Mutations in a nanobody modelled against RNA polymerase subunit delta

The target is the HTH HARE-type domain of the probable DNA-directed RNA polymerase subunit delta from Halalkalibacterium halodurans: LSMVEVAYLVMKETKEPFNYQDLLKKVAELKGMSEEQMLDRIGYLYTDLNIDGRFVTLGDNRWGLRSW

The starting binder is a nanobody (VHH) of 125 residues: DVQLVESGGGLVQPGGSLRLSCAASGFTLSSYITGWFRQAPGKEREFIGAIFYNSGNAYYADSEQGRFTISRDNSKNTLYLQMNSLRPEDTAVYYCAKAKGPDGPFYKSDAYVYWGQGTLVTVSS

Predicted starting complex, target first:
């Protein structure tokens, strides 16, 4: 699964807003990524969250799902 | 004409706080990833953190998490770095920078195309 798909599943399961850095760390954990691998891809995930359409920013460094 | 100008550096005692400013012109801060780096004498530029476009989400290097806060005032087109609990090891020239684009490893200095001239922070008893 891609990082953005894992982020979607995490948020759908927990049904709560995530601080961006916390969401990134959770996604990396679930994908078994090293910190270096996570950091190399952090901008790509942010871009994907913005264009995906299932995600909305809630302000104050937090993300949620549009379906909520 | 893109320009970044850091200010607010100076001499501060250990344990103190300092807020750095980065005045941006020639682009809108909220439309780009911008970041803070520092460079101590004889060392490579070290990533501190970055603030993302749109919502202003921020990411911090693990070593600086909790002590430093990045914020942005869009009405003044100004980026800030709030530094607390300063230590002598924080002595460095601090730079703000504008990323080349929305993708890539923005924790690395070569992901950034425009840099300020830097502001010196000295932490000494």
């Amino acid at each position: 699964l891609s990082m953005v798909e894992v982020a979607y599943l995490v948020m759908k399961e927990t049904k709560e807003p995530f601080n961006y850095q916390d969401l990134l760390k959770k996604v990396a954990e679930l994908k078994g990524m090293s910190e270096e691998q996570m950091l190399d891809r952090i901008g790509y995930l942010y871009t994907d969250l913005n264009i995906d359409g299932r995600f909305v920013t809630l302000g104050d460094n937090r993300w949620g799902l549009r379906s909520w | 004409d893109v320009q970044l100008v850091e200010s607010g550096g100076g001499l501060v005692q250990p344990g103190g706080s300092l807020r750095l400013s980065c005045a941006a012109s020639g682009f809108t801060l909220s439309s780009y990833i911008t970041g803070w780096f520092r460079q101590a004498p004889g060392k490579e530029r070290e990533f501190i953190g970055a603030i993302f476009y749109n919502s202003g989400n921020a990411y911090y290097a693990d070593s600086e998490q909790g002590r430093f806060t990045i914020s942005r005032d869009n009405s003044k087109n100004t980026l800030y770095l709030q530094m607390n609990s300063l230590r002598p090891e924080d002595t460095a020239v601090y730079y703000c920078a504008k990323a080349k684009g929305p993708d890539g490893p923005f924790y690395k200095s070569d992901a950034y195309v425009y840099w300020g001239q830097g502001t010196l922070v000295t932490v000494s008893s």

The site is a mostly helical face of the target. It combines aromatic and aliphatic residues (Tyr20, Leu24, Leu39, Ile42, Tyr44, Tyr46) with polar and charged ones (Gln21, Lys25, Asp40, Thr47, Asn50), and extends to Thr57 and Trp63 in strands and Asn61 in a loop. Residues are numbered sequentially along each chain, not by an antibody scheme. All structures and binding effects are computed, and none is measured. Each design is made from, and compared with, the best one so far, called the reference.

The first design mutates binder Asn57 to Ser in CDR2. The starting nanobody has no reliable placement on the target, so Asn57 has no assignable contacts. The mutation is computed to be strongly favorable, and this design becomes the reference. Ser57 lies against target Tyr20 and Tyr46 and hydrogen-bonds to Asn61 and Trp63. A short polar side chain probably fits among these rings where the longer amide does not.

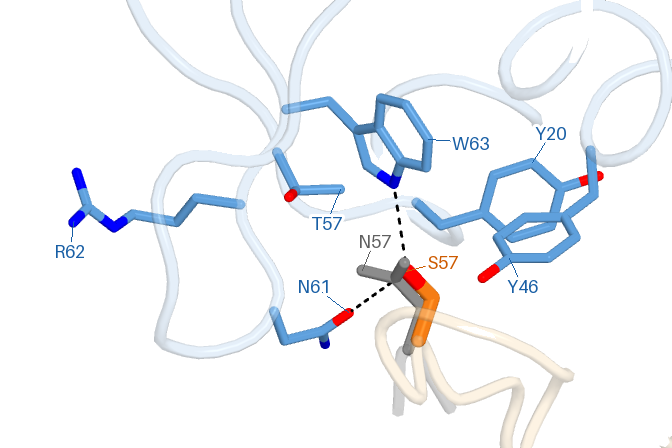
Asn57 to Ser, with the old side chain in gray, the new one in orange and target residues, including Tyr20, Tyr46, Asn61 and Trp63, in blue. The close-ups each come from a single predicted structure, whose polar contacts are dashed; a bond that most other predictions lack is treated as absent in the text.

Ala58 to Tyr changes the neighboring CDR2 residue, which only grazes target Gln21 and Asn61. The computed effect is neutral, and the reference stands. Tyr58 rests on target Asn61 and makes a backbone hydrogen bond to it, and CDR3 gains contacts with target Asp40 and Thr47. However, binder Ser55 and Ser57 lose their hydrogen bonds to target Tyr46 and Asn61, respectively, so gains and losses may cancel.

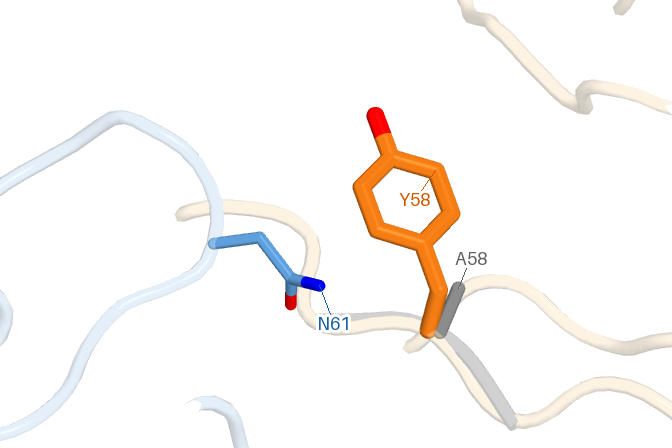
Ala58 to Tyr, beside target Asn61.

The next design combines Phe52 to Trp, Tyr59 to Trp and Asp103 to Tyr. In CDR2, Phe52 covers target Tyr20, Ile42, Gly43 and Tyr46, while Tyr59 meets Gln21, Leu24, Leu39 and Ile42. In CDR3, Asp103 lies against target Tyr44. Together the mutations are computed to be strongly unfavorable, and the binder has no dependable pose. Larger rings may overfill the interface, although no single mutation can be blamed.

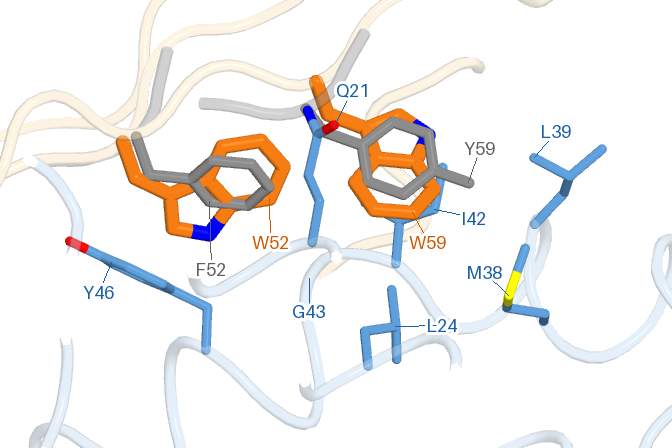
Tyr59 to Trp and Phe52 to Trp, with target residues including Gln21, Leu24, Leu39, Ile42 and Tyr46.

Binder Ser57 to Trp replaces the serine that sits against target Tyr20 and Tyr46 and bonds to Asn61 and Trp63. The prediction is highly unfavorable. Trp57 reaches target Tyr20, Gln21, Ile42, Tyr46 and Asn61, but the serine's hydrogen bonds are gone, and binder Phe52 loses contact with target Tyr20 and Ile42. The indole appears to make its contacts at the expense of existing ones.

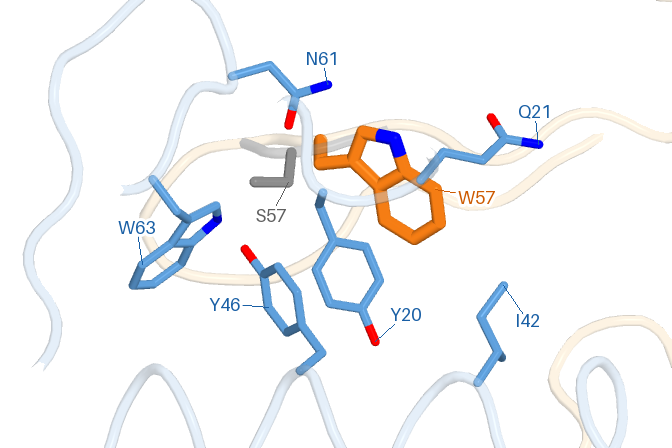
Ser57 to Trp, among target Tyr20, Gln21, Ile42, Tyr46, Asn61 and Trp63.

Ser55 to Ala removes the hydroxyl from a CDR2 residue that hydrogen-bonds to target Tyr46 and touches Thr57. This is computed to be slightly favorable and is carried forward with Ser57. Ala55 keeps the contact with target Thr57 and gives up the hydrogen bond. That bond may barely repay the cost of taking a hydroxyl out of water.

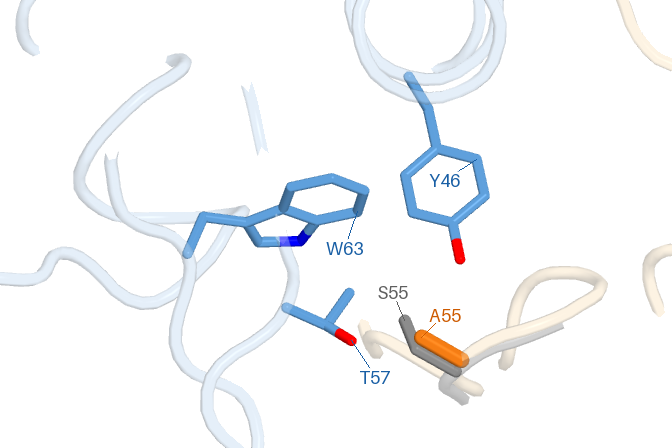
Ser55 to Ala, near target Tyr46, Thr57 and Trp63.

Binder Phe52 to Ile puts a branched aliphatic group in place of the ring that contacts target Tyr20, Ile42, Gly43 and Tyr46. The result is computed to be strongly unfavorable, with no reliable placement of the binder. A flat ring probably suits the surface over target Gly43, which has no side chain, better than a residue that branches next to the backbone.

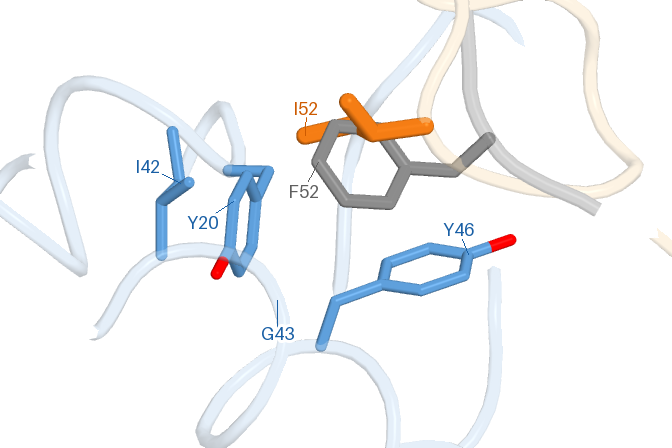
Phe52 to Ile, with target Tyr20, Ile42, Gly43 and Tyr46.

Gly56 to Val adds a side chain at a CDR2 position that just brushes target Tyr46. A large unfavorable effect is computed, and the pose becomes uncertain. Glycine tolerates backbone angles that valine does not, and the loop may depend on that freedom.

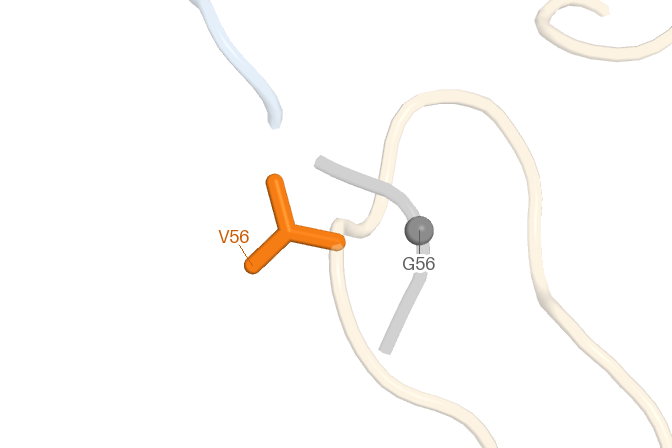
Gly56 to Val, with the old binder laid onto the new pose and no target residue close enough to draw.

In CDR3, Gly104 to Lys alters a residue in marginal contact with target Asp40. The mutation is computed to be unfavorable. Despite its opposite charge, Lys104 makes no lasting contact with that aspartate or any other target residue. CDR2 gains backbone hydrogen bonds, but binder Phe52 leaves target Ile42 and binder Tyr59 leaves target Leu39, which suggests a shift that weakens hydrophobic packing.

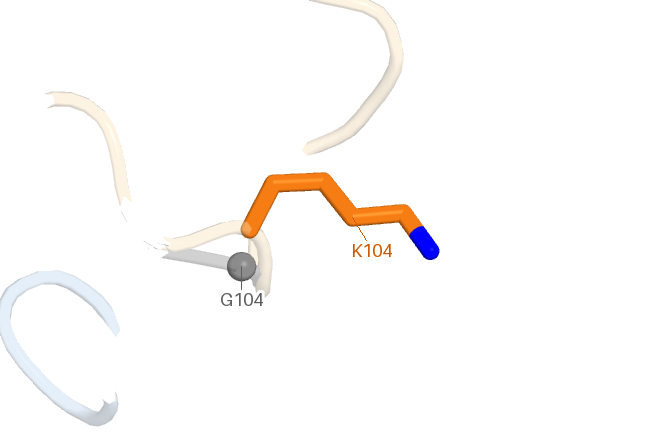
Gly104 to Lys, with no target residue within drawing range.

Another design spans all three CDRs with Ser31 to Lys, Ala58 to Thr and Phe106 to Leu. Ser31 has no persistent target contact, Ala58 lightly touches target Gln21 and Asn61, and Phe106 rests on target Ile42. The combination is computed to be strongly favorable, and all three mutations join the reference. Lys31 still has no steady partner, Thr58 hydrogen-bonds to target Asn61, and Leu106 remains on Ile42. Binder Tyr107 gains packing against target Asp40, while binder Tyr53 loses a hydrogen bond to target Thr47. The Thr58 bond and the CDR3 repacking are both plausible contributors, but this design cannot separate them.

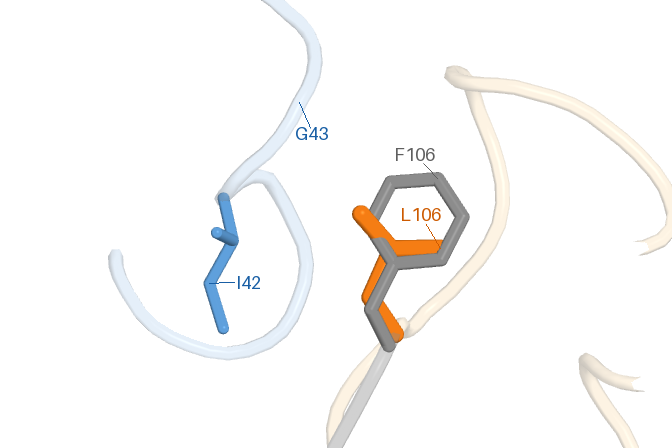
Phe106 to Leu, beside target Ile42 and Gly43.

Binder Leu106 to Phe reverses just one of those mutations, at the residue lying on target Ile42. The reversal is computed to be unfavorable. Phe106 touches both Ile42 and Gly43 of the target, while binder Phe52 loses Gly43 and binder Tyr107 no longer packs against Asp40. Hydrogen bonds gained by binder Tyr53 and Thr58 apparently do not compensate. Leucine therefore contributes in this background, probably by leaving its neighbors room.

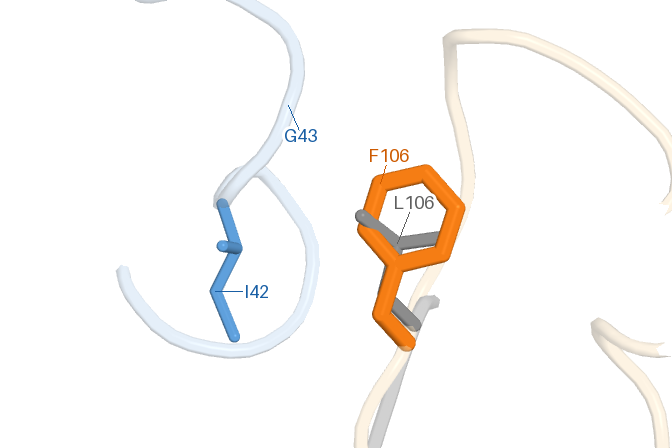
Leu106 to Phe, beside target Ile42 and Gly43.

Gly56 to His returns to the binder glycine at the edge of target Tyr46. Its computed effect is strongly unfavorable. His56 only skims target Asn61, nearby backbone groups form new hydrogen bonds, and binder Tyr53 loses its packing on target Asn50. Since the chemically different valine also fares poorly, the likely requirement is a loop shape that glycine allows.

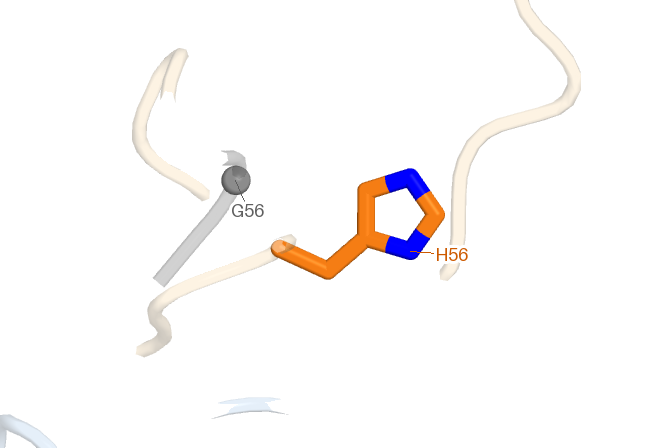
Gly56 to His, with no target residue near enough to show.

Binder Phe52 to Ala removes the ring that spans target Tyr20, Ile42, Gly43 and Tyr46. The truncation is computed to be unfavorable. Ala52 reaches only Tyr46, and new backbone hydrogen bonds from binder Ala55 and Thr58 do not seem to replace the lost packing. Unlike isoleucine in an earlier reference, alanine retains a defined pose, which suggests that shape matters here as well as hydrophobic bulk.

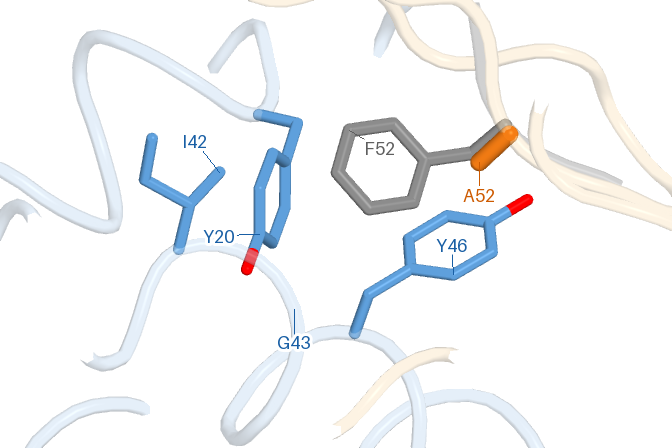
Phe52 to Ala, with target Tyr20, Ile42, Gly43 and Tyr46.

Ala55 to Ser, Thr58 to Ala and Pro102 to Ser are made together in the binder. Ala55 touches target Thr57, Thr58 bonds to target Asn61, and Pro102 in CDR3 grazes target Gly43, Tyr44 and Thr47. The set is computed to be unfavorable. Ser55 hydrogen-bonds to target Tyr46, Ser102 to Thr47 and Ser57 to Asn61, whereas Ala58 lacks the threonine's bond. The cause is not isolated, but new hydrogen bonds clearly do not guarantee better predicted binding.

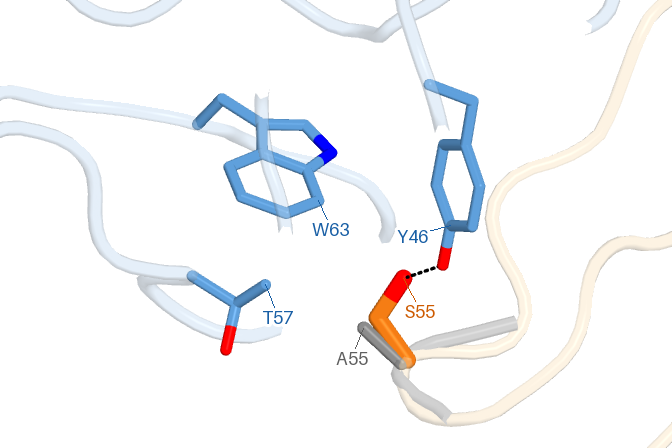
Ala55 to Ser, near target Tyr46, Thr57 and Trp63.

A further design carries Phe52 to Val, Tyr53 to Met and Asp103 to Ile. Binder Phe52 occupies the patch of target Tyr20, Ile42, Gly43 and Tyr46. Binder Tyr53 lies against target Tyr46 and Asn50, with a backbone hydrogen bond to the former, and Asp103 contacts target Tyr44. The computed outcome is highly unfavorable, and no trustworthy pose remains. Losing both CDR2 rings is a likely cause, though the mutation at 103 may also contribute.

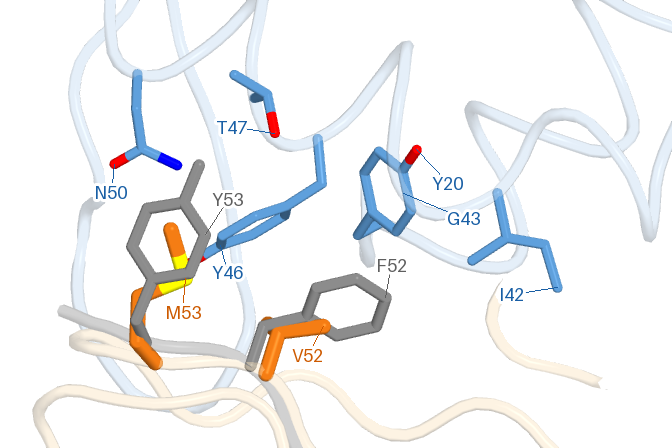
Phe52 to Val and Tyr53 to Met, with target Tyr20, Ile42, Gly43, Tyr46, Thr47 and Asn50.

Binder Pro102 to Val replaces the proline that lightly contacts target Gly43, Tyr44 and Thr47. A slightly unfavorable effect is computed. Val102 stays in marginal contact with Gly43 and Thr47. CDR2 gains hydrogen bonds but loses packing on target Asn50 and Leu39, and binder Tyr107 loses its hydrogen bond to target Asp40. The rigidity of proline may help to position the loop.

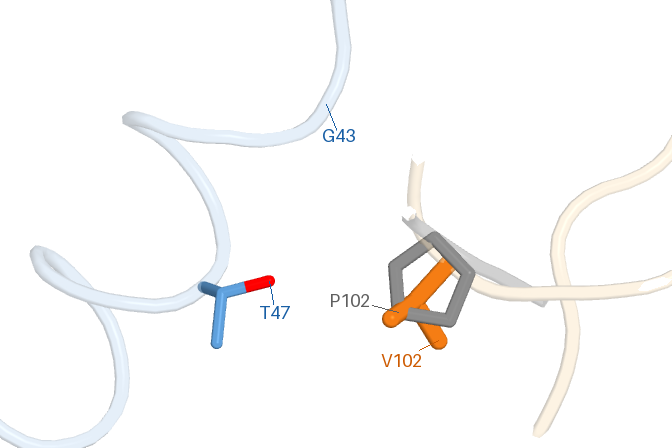
Pro102 to Val, beside target Gly43 and Thr47.

Pro105 to Gly changes another CDR3 proline, which just reaches target Leu39 and Asp40. The computation shows essentially no change, so the reference is kept. Gly105 makes the same faint contacts, and the packing of binder Tyr107 moves from target Asp40 to Ile42. This proline ring appears to add little.

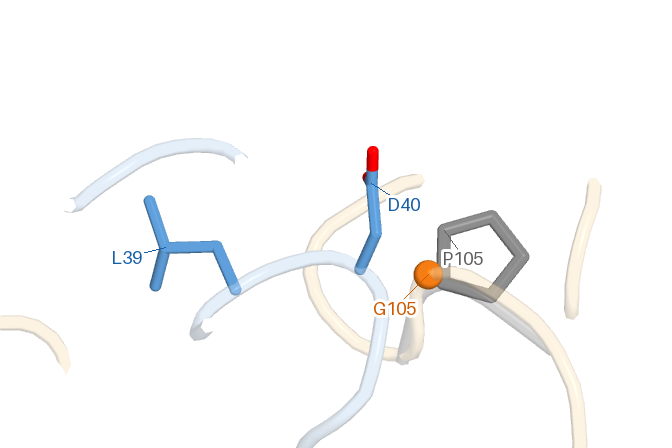
Pro105 to Gly, beside target Leu39 and Asp40.

The best design overall carries Ser31 to Lys, Ser55 to Ala, Asn57 to Ser, Ala58 to Thr and Phe106 to Leu. It is computed to be far more favorable than the start and has a confidently predicted interface. Its sequence is: DVQLVESGGGLVQPGGSLRLSCAASGFTLSKYITGWFRQAPGKEREFIGAIFYNAGSTYYADSEQGRFTISRDNSKNTLYLQMNSLRPEDTAVYYCAKAKGPDGPLYKSDAYVYWGQGTLVTVSS

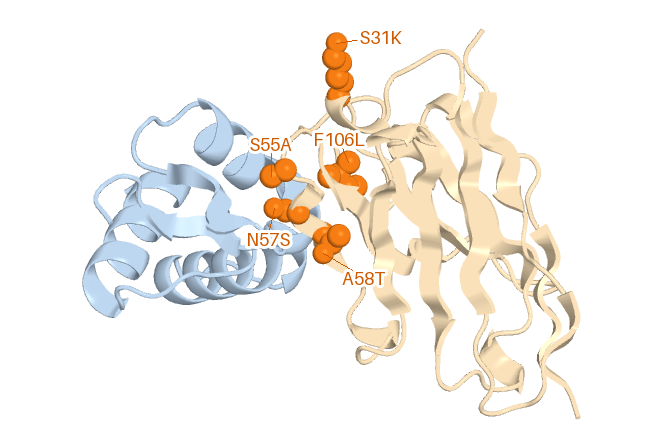
The whole final complex, with the target in pale blue, the binder in pale orange and the side chains that differ from the start as orange spheres.

The predictions favor a binder that places CDR2 over target Tyr20, Ile42 and Tyr46. They prefer phenylalanine at binder position 52, supported by Tyr53 against target Tyr46 and Asn50 and by Tyr59 against Gln21, Leu24, Leu39 and Ile42, although neither binder tyrosine is varied alone. Between these rings they favor small residues: serine at 57, glycine at 56 and, slightly, alanine at 55. Binder Thr58 supplies a hydrogen bond to target Asn61, but its separate benefit, like that of Lys31, is unresolved. In CDR3, leucine is preferred to phenylalanine at 106 against target Ile42, with Tyr107 on target Leu39 and Asp40 and Asp103 on target Tyr44. Untested polar contacts complete the modelled interface, linking binder Asn54 to target Asn50, the backbone of framework Tyr60 to target Gln21, and framework Asp62 to target Lys25, albeit close to the like-charged Glu35. The predictions disfavor aliphatic residues at binder position 52, bulk at 57, the tested replacements of Gly56 and Gly104, and hydrogen bonds gained at the cost of the central packing.